# Nanobody variants against a Bacillus ASCH domain-containing protein

The nanobody covered a surface of this Bacillus ASCH domain-containing protein that had two parts: a helix bearing aromatic side chains and a glutamine, and neighbouring strands that mixed hydrophobic and charged residues. All structures and outcomes described here were computed predictions, and none was tested by experiment.

Target sequence: MNETVHDLKIMPQYLWAVKTGIKGFEIRKNDREFQVGDILRLREYKDGQYTGRLVLGRITFITSFEQKDNYVVLNFKRLRLDEAV

Starting nanobody sequence: QVQLVESGGGVVQPGRSLRLSCAASGFTIGYSWTGWYRQAPGKQRELVASIFPGTDRAYYADSVKGRFTISRDNSKNTMYLQMNSLKPEDTAVYYCAKHLLSSYTDDDNVWGQGTQVTVSS

Backbone model:
């Protein structure tokens, strides 16, 4: 199975929303040719730097319905690491 | 047209409280991702708190956790920032904002005009 990993910046408040289950989607310019089954690696970015925090999500649904040209809605399911961290 | 109008700023002593209001028009605040930002002289605008649509859950910057509370009243289409235990470093122009589609920049936000908060002895 071919799984492309896309690194995307995310601001702290949105990372928090994804981690807590409030938010399960991203709206992004489709400059990466996102596909269902691909992995989003959402890396927290603050004050010009990556903080080291991140979440992983598998894209489950993509639509451009009602979006600006070249934008897509990426619905994803968070991939939780089943570790003691 | 989308508009945000802040009010409730003023000059207060350290340790006191203020409540800021953000009256929204042209959109429904309860269905929108909105927040409070501040900009001190010579500094960049920074996120203070944000409240997510459809929930009472809120994100707070570390510098204000435990002291500030964001809330909204959907019947008045108004967002609030309750600021307790104010410190001189809280001195800034406070802006409310409606967030747009981006989760990686605030450049596309719709901003209010700002209200000055000054904390000094």
């Amino acid at each position: 199975m071919n799984e492309t990993v896309h690194d995307l910046k995310i601001m702290p408040q949105y990372l928090w929303a994804v981690k807590t289950g409030i938010k399960g989607f991203e709206i992004r310019k489709n400059d990466r040719e996102f596909q269902v089954g691909d992995i989003l690696r959402l890396r927290e970015y603050k004050d010009g730097q990556y903080t080291g925090r991140l979440v992983l999500g598998r894209i489950t649904f993509i639509t451009s319905f009602e979006q600006k040209d070249n934008y897509v809605v990426l619905n994803f399911k968070r991939l939780r690491l089943d570790e003691a961290v | 047209q989308v508009q945000l109008v802040e009010s409730g700023g003023g000059v207060v002593q350290p340790g006191r409280s203020l409540r800021l209001s953000c009256a929204a028009s042209g959109f429904t605040i309860g269905y929108s991702w909105t927040g409070w930002y501040r900009q001190a002289p010579g500094k960049q605008r920074e996120l203070v708190a944000s409240i997510f649509p459809g929930t009472d859950r809120a994100y707070y910057a570390d510098s204000v956790k435990g002291r500030f509370t964001i809330s909204r009243d959907n019947s008045k289409n108004t967002m609030y920032l309750q600021m307790n235990s104010l410190k001189p470093e809280d001195t800034a122009v406070y802006y409310c904002a409606k967030h747009l589609l981006s989760s990686y920049t605030d450049d596309d936000n719709v901003w209010g005009q700002g209200t000055q908060v000054t904390v000094s002895s």

Residues were numbered sequentially along each chain, not by an antibody scheme. Every mutation was in the binder, and each round was compared with the parent sequence, the best design up to that point.

## CDR3 between the helix and the strands

Round 1 tested p.His99Tyr + p.Ser103Gly. His99 had hydrogen-bonded to target Tyr14. Ser103 had rested against target Ile10 and Tyr14, with hydrogen bonds to Glu26, Arg28 and the Met11 backbone. In the model, the pair left the binder about as sticky toward the target as before, and it was not kept. Both new residues only grazed the surface. The contacts did not explain why losing those bonds cost so little.

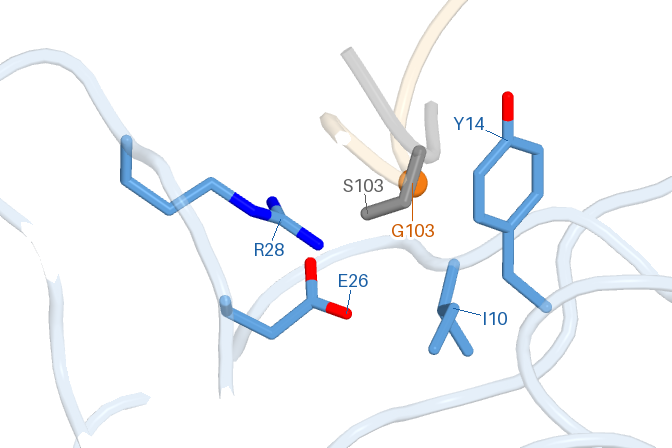
Close-up of p.Ser103Gly, with the old side chain gray, the new residue orange and target Ile10, Tyr14, Glu26 and Arg28 blue. Each close-up shows one of several predicted models, with close polar atoms joined by dashes; only those that persist from model to model count as bonds in the text.

Round 2 introduced p.Leu101Trp + p.Tyr104Gln. Leu101 had brushed target Ile27, while Tyr104 lay against target Lys9 and Arg28. The binder ended up with much the same predicted binding, so the parent sequence stayed. Trp101 reached target Lys23 and Phe25, and Gln104 kept only Arg28. Target Tyr14 switched its hydrogen bond from binder His99 to the Leu100 backbone. Gains and losses may have cancelled.

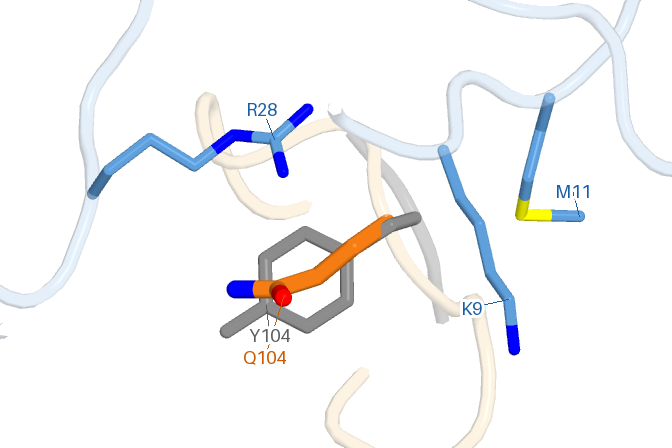
The p.Tyr104Gln mutation beside target Lys9, Met11 and Arg28.

Round 3 combined p.Leu100Gly + p.Ser102Leu. Leu100 had made no lasting contact, and Ser102 had only skimmed target Tyr14. The pair seemed to help predicted binding greatly and was carried forward. Leu102 settled against target Ile27, the Gly100 backbone took over from His99 in bonding to target Tyr14, and binder Arg57 gained target Thr20. Glycine may have eased the loop into place while leucine covered a hydrophobic spot, although their contributions were not separated.

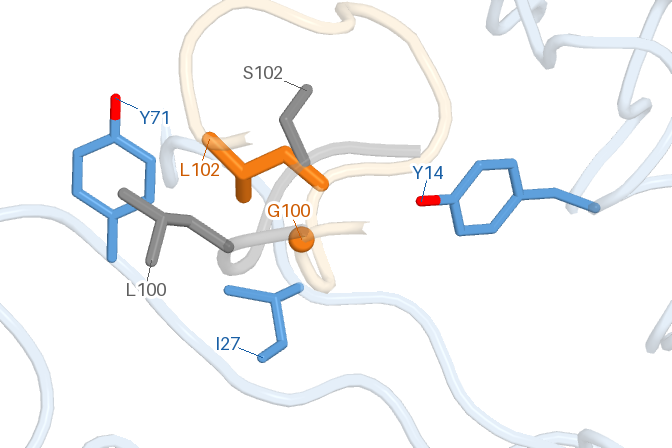
The p.Leu100Gly + p.Ser102Leu pair with target Tyr14, Ile27 and Tyr71.

Round 4, p.Leu101Tyr + p.Leu102Gly, replaced two leucines that now both lay on target Ile27. It was predicted to be strongly affinity-reducing and was dropped. Tyr101 held on to Ile27, but Gly102 made no stable contact, and binder Trp33 lost target Ala17. Removal of the hydrophobic side chain at 102 was a plausible cause, though the tyrosine could have contributed.

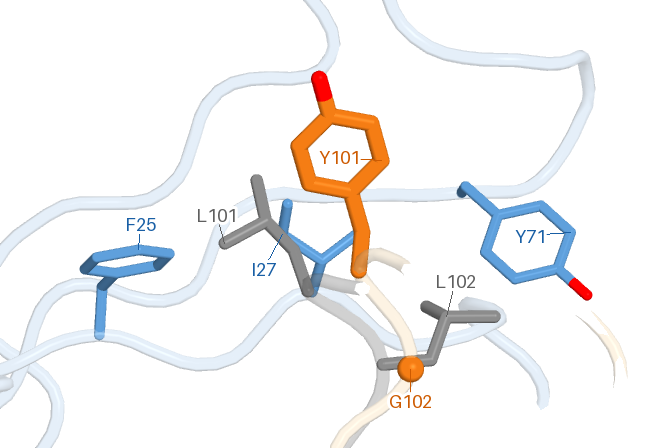
The p.Leu101Tyr + p.Leu102Gly pair with target Phe25, Ile27 and Tyr71.

Round 5 applied p.Tyr104Gln alone, removing the ring that lay against target Lys9 and Arg28. This rendered the modelled binder less sticky, and Tyr104 stayed. Gln104 touched both residues and even added a hydrogen bond to Arg28. An aromatic ring probably suited these long, positively charged side chains better, since an exposed hydrogen bond competes with water and often gains little.

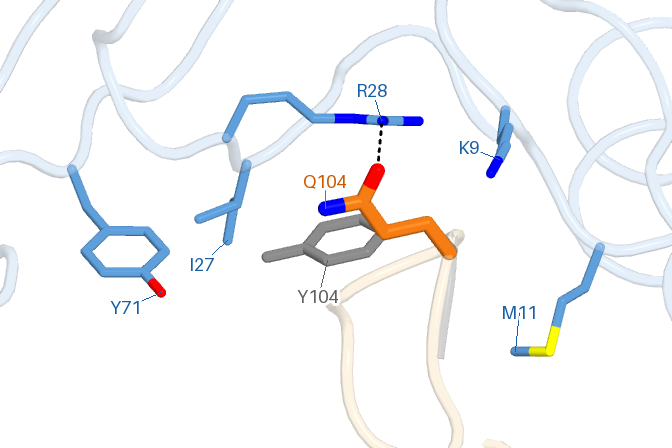
The p.Tyr104Gln mutation among target Lys9, Met11, Ile27, Arg28 and Tyr71.

Round 6 made p.His99Leu, where the histidine by then only brushed target Gln13 and Tyr14. The binder ended up binding better in the prediction, and Leu99 joined the parent sequence. Leucine touched the same residues just as lightly, and binder Arg57 lost target Trp16, so the contacts offered no clear explanation. Perhaps a nonpolar residue was easier to accommodate than a histidine without its hydrogen bond.

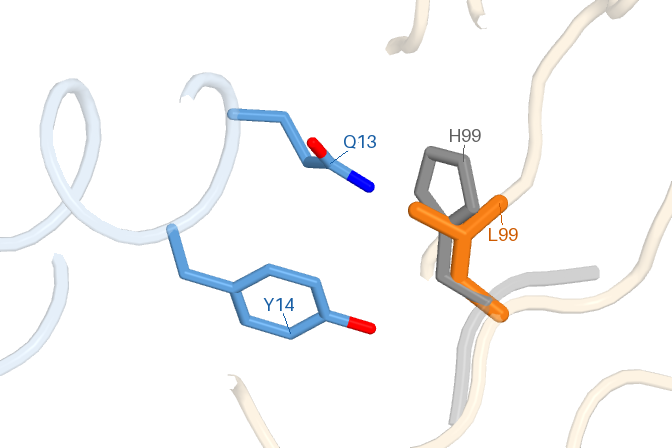
The p.His99Leu mutation beside target Gln13 and Tyr14.

## The Trp16 and Ile27 patches of the target

Round 7 tested p.Ile29Phe + p.Arg57Glu. Ile29 in CDR1 had no regular partner, and Arg57 in CDR2 lay on target Thr20 and Ile22. The pair seemed not to matter for predicted binding and was set aside. Phe29 stayed off the target, while Glu57 lightly touched target Trp16 and Ile22. Tolerance of a charge reversal suggested that the arginine's charge was not essential.

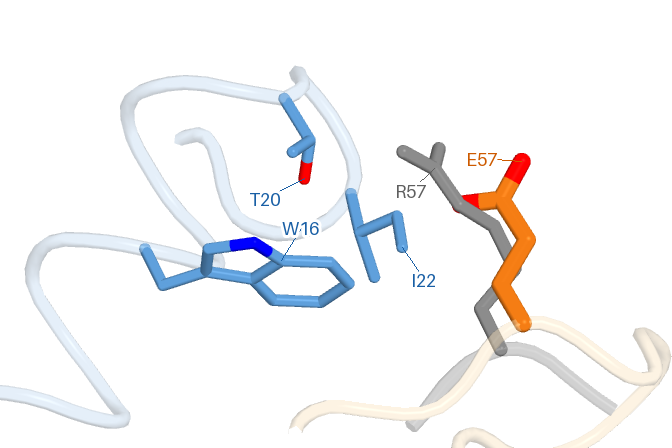
The p.Arg57Glu mutation near target Trp16, Thr20 and Ile22.

Round 8 brought in p.Leu102Trp + p.Asp108Tyr. Leu102 had rested on target Ile27, whereas Asp108 had no persistent contact. The computed effect was strongly affinity-reducing, and the parent sequence stood. Trp102 spanned target Ile27 and Tyr71, binder Arg57 regained target Trp16, and Tyr108 found no partner. The indole may have been too bulky despite its extra contact, or the change at 108 may have disturbed the loop.

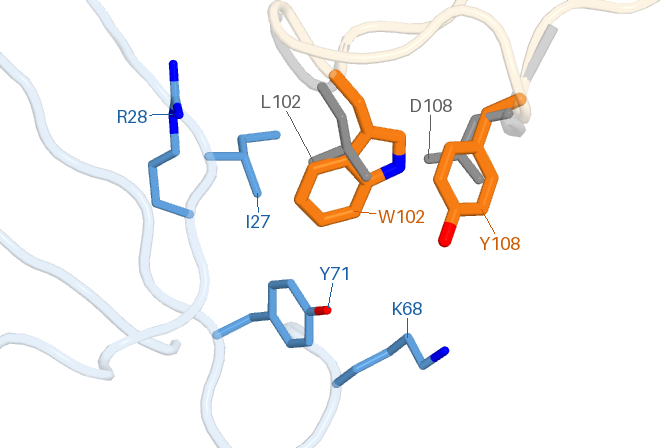
The p.Leu102Trp + p.Asp108Tyr pair with target Ile27, Arg28, Lys68 and Tyr71.

Round 9, p.Gly100Ile + p.Leu102Phe, changed the glycine bonded to target Tyr14 and the leucine on target Ile27. It made the modelled binder far less sticky and was discarded. Ile100 lost the backbone hydrogen bond, although Phe102 reached target Ile27 and Tyr71 and binder Asp106 met target Met11. A branched residue at 100, a ring at 102, or both could have strained the fit.

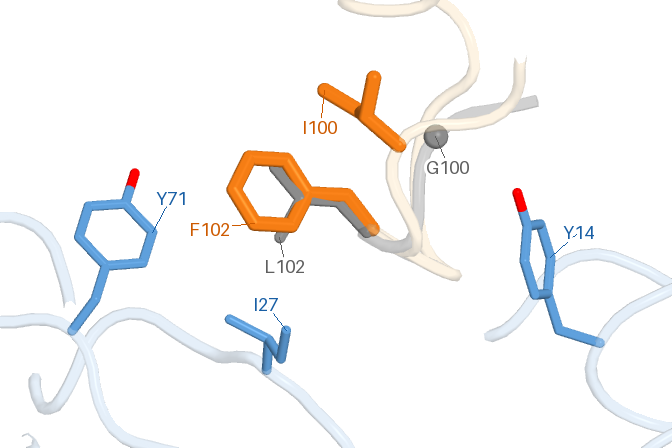
The p.Gly100Ile + p.Leu102Phe pair with target Tyr14, Ile27 and Tyr71.

Round 10 paired p.Tyr59Asp + p.Tyr104Phe. Tyr59 had covered target Pro12, Gln13 and Trp16, and Tyr104 had leaned on target Arg28. Predicted binding ended up worse, so both tyrosines remained. Asp59 kept only Trp16, while Phe104 still met Arg28. Reduced coverage of the helix seemed the likelier cause, though a role for the hydroxyl at 104 was not excluded.

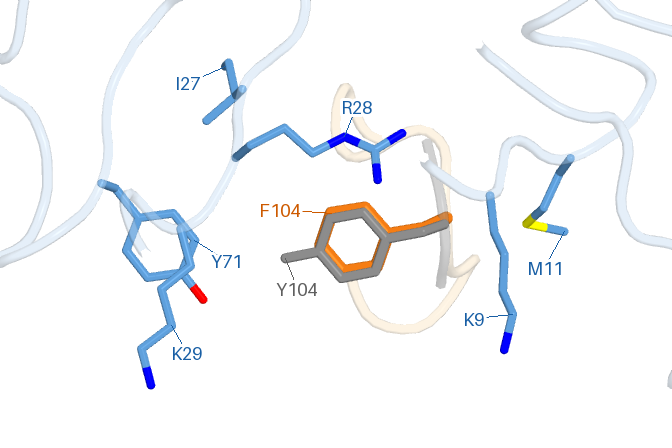
The p.Tyr104Phe mutation with nearby target residues including Lys9, Met11 and Arg28.

Round 11 tried p.Leu102Gly + p.Tyr104Arg, at residues that had contacted target Ile27 and Arg28, respectively. This seemed to hurt computed binding badly and was not kept. Gly102 only skimmed target Tyr14 and Ile27, and Arg104 lay against target Lys9, bringing two positive charges together. Lost hydrophobic packing and charge repulsion may both have counted.

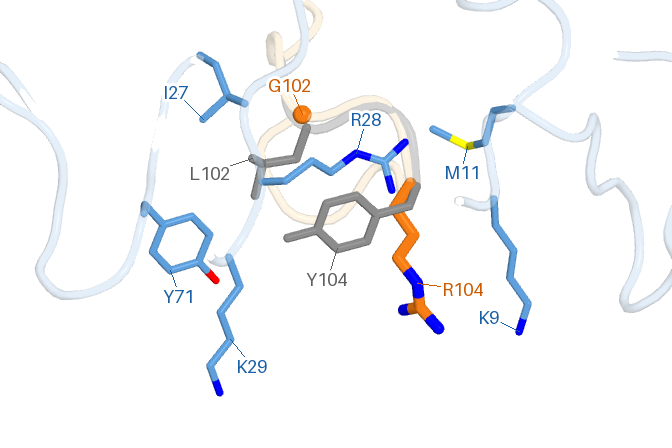
The p.Leu102Gly + p.Tyr104Arg pair with target residues including Lys9, Ile27 and Arg28.

Round 12 made p.Ala58Ile, where alanine had just reached target Trp16. It was predicted to be affinity-neutral, and Ala58 stayed. Isoleucine made the same glancing contact, while binder Tyr59 lost target Pro12. The position appeared too peripheral to profit from added bulk.

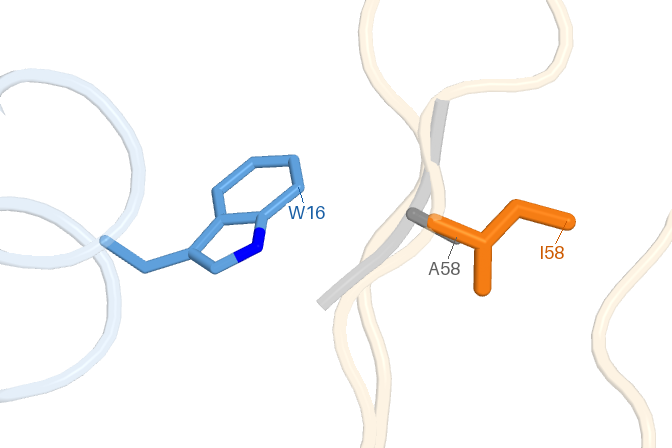
The p.Ala58Ile mutation beside target Trp16.

Round 13 tested p.Gly100Leu + p.Leu101Trp. Gly100 had bonded to target Tyr14, and Leu101 had lain on target Ile27. The pair left the binder much less sticky in the model and was dropped. Leu100 preserved the backbone bond, and Trp101 shifted to target Lys23 and Phe25. Because Trp101 had been tolerated in round 2, albeit in another background, suspicion fell mainly on the loss of glycine's flexibility.

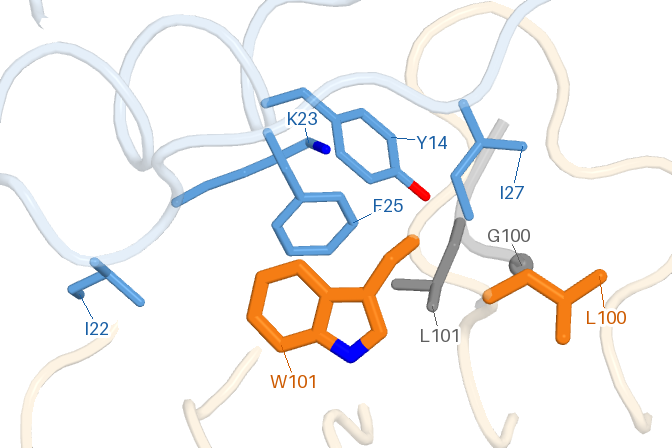
The p.Gly100Leu + p.Leu101Trp pair with target Tyr14, Ile22, Lys23, Phe25 and Ile27.

## Around the target helix

Round 14 introduced p.Tyr59Trp at the ring covering target Pro12, Gln13 and Trp16. The binder was predicted to bind about as well as before, and Tyr59 was retained. Tryptophan kept Gln13 and Trp16 but gave up Pro12. Either aromatic side chain apparently covered enough of this patch.

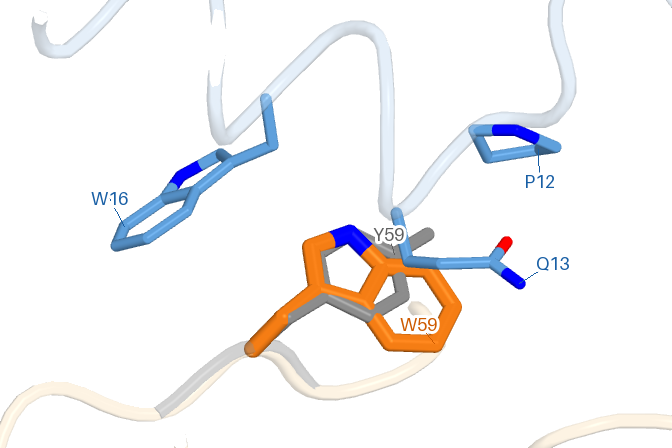
The p.Tyr59Trp mutation with target Pro12, Gln13 and Trp16.

Round 15 combined p.Trp33Ile + p.Leu101Pro. Trp33 had sat against target Gln13, Tyr14 and Ala17, and Leu101 against target Ile27. The pair seemed to help predicted binding and entered the parent sequence. Ile33 merely grazed Tyr14, as Pro101 did Ile27, but binder Ser50 gained packing against target Gln13, and binder Phe52 against Gln13 and Tyr14. A smaller residue at 33 may have let CDR2 settle closer, or proline may have steadied CDR3.

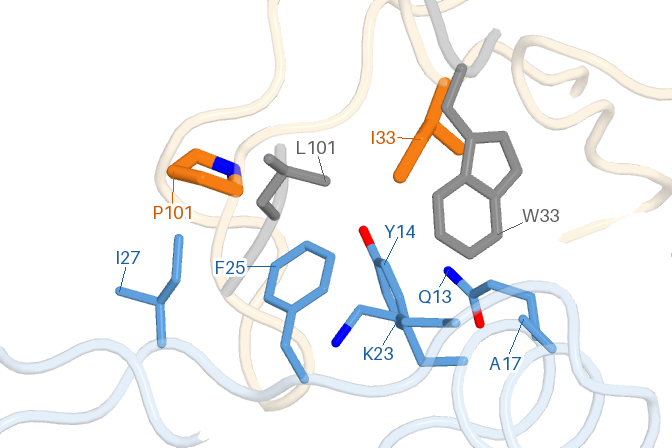
The p.Trp33Ile + p.Leu101Pro pair with target residues including Gln13, Tyr14, Ala17 and Ile27.

Round 16 applied p.Ser103Phe + p.Asp106Tyr. Ser103 had nestled against target Ile10 and Tyr14 while bonding to Met11, Glu26 and Arg28, and Asp106 had brushed target Met11. The pair was modelled as strongly affinity-reducing and went no further. Phe103 kept the Met11 backbone bond and met target Tyr14, Lys23, Phe25 and Glu26, but lost the bonds to Glu26 and Arg28. Binder Gly100 also lost its bond to Tyr14. Tyr106 lay on target Met11 and bonded to Gln13, which apparently could not offset the disrupted polar site.

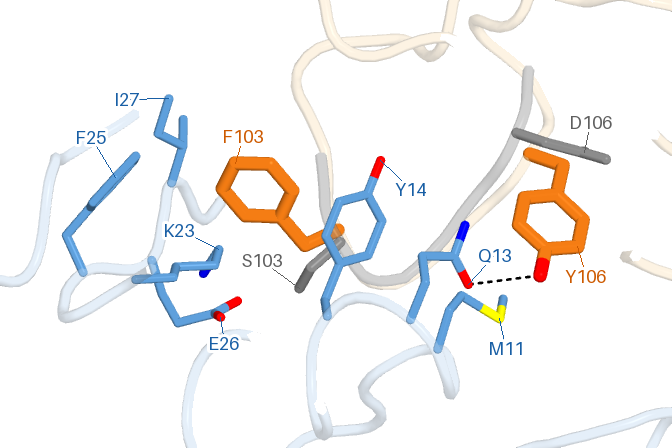
The p.Ser103Phe + p.Asp106Tyr pair with target residues including Met11, Gln13, Tyr14 and Glu26.

Round 17, p.Leu99Trp + p.Gly100Val, altered the leucine now resting on target Gln13 and the glycine bonded to target Tyr14. It rendered the binder far less sticky in the prediction, so the parent sequence stayed. Trp99 scarcely reached Gln13 and Tyr14, Val100 kept the backbone bond, and binder Pro101 gained packing against target Ile27. Such modest contact changes did not explain the large loss, though crowding or backbone strain might have.

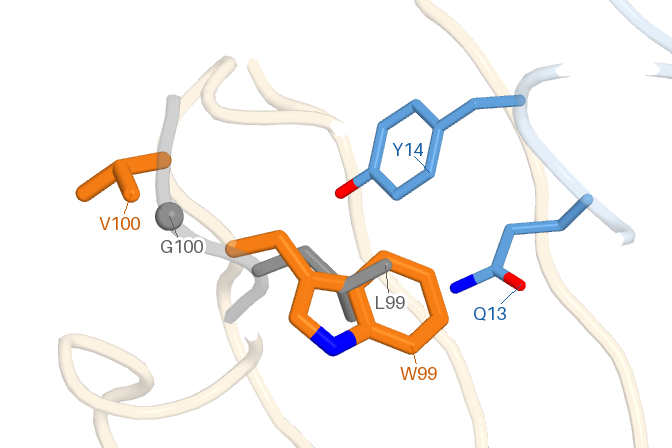
The p.Leu99Trp + p.Gly100Val pair beside target Gln13 and Tyr14.

Round 18 tested p.Arg57Gln + p.Pro101Arg. Arg57 had lain across target Trp16, Thr20 and Ile22 and bonded to the Thr20 backbone, while Pro101 had skimmed target Ile27. Computed binding ended up about the same, and neither mutation was kept. Gln57 retained Trp16 and Ile22. Arg101 packed against target Ile27 and Tyr71 but approached the like-charged Lys68. Binder Phe52 lost target Tyr14, and binder Thr55 lost target Ile22, so the new packing may have been offset.

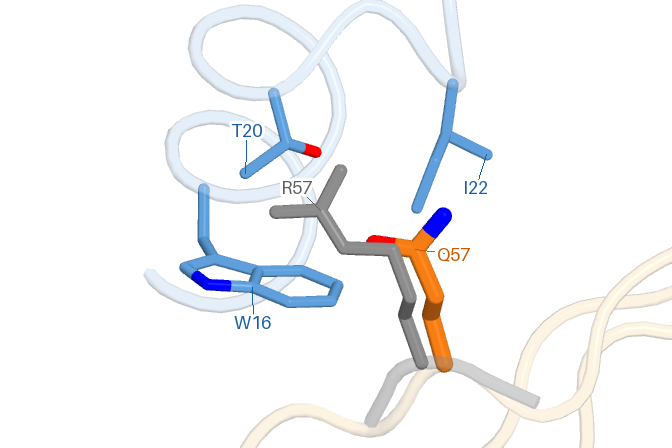
The p.Arg57Gln mutation near target Trp16, Thr20 and Ile22.

## The whole interface

The best design came from round 15 and carried p.Trp33Ile + p.His99Leu + p.Leu100Gly + p.Leu101Pro + p.Ser102Leu. It ranked far above the start in predicted binding, and its interface was modelled with confidence.

Final sequence: QVQLVESGGGVVQPGRSLRLSCAASGFTIGYSITGWYRQAPGKQRELVASIFPGTDRAYYADSVKGRFTISRDNSKNTMYLQMNSLKPEDTAVYYCAKLGPLSYTDDDNVWGQGTQVTVSS

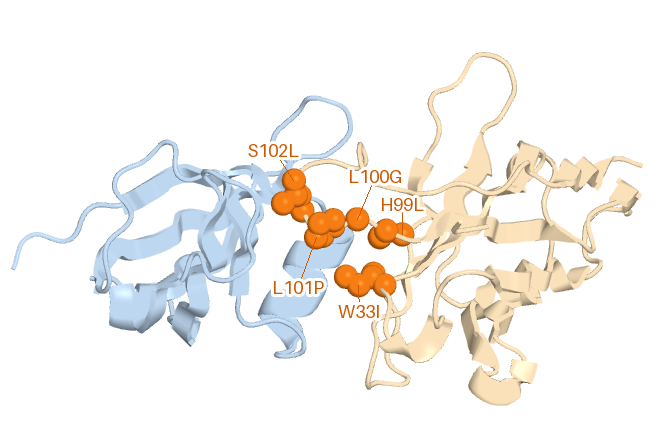
The final complex, with the target pale blue, the binder pale orange and side chains that differ from the start as orange spheres.

On the target helix, the predictions favored aromatic cover from binder Phe52 and Tyr59, with Leu47 and Ser50 also meeting target Gln13. Of these, only 59 was varied: tryptophan served about equally, while a pair containing aspartate fared worse. Leucine was preferred to histidine at 99. Ile33 and Pro101 were favored together, and positions 57 and 58 tolerated the changes tried.

In CDR3, the predictions favored glycine at 100 with its backbone bonded to target Tyr14, leucine at 102 against target Ile27 and Tyr71, and tyrosine at 104 against target Lys9 and Arg28. Position 103 appeared to need a small residue, with serine bonding to target Met11, Glu26 and Arg28, although glycine was tolerated in one pair.

The models argued against glutamine at 104 once Gly100 and Leu102 were present. They also disfavored variants with larger residues at 100, glycine or aromatics at 102, phenylalanine at 103, or arginine at 104 beside target Lys9. Those warnings rested on paired mutations, and were most consistent at 100 and 102.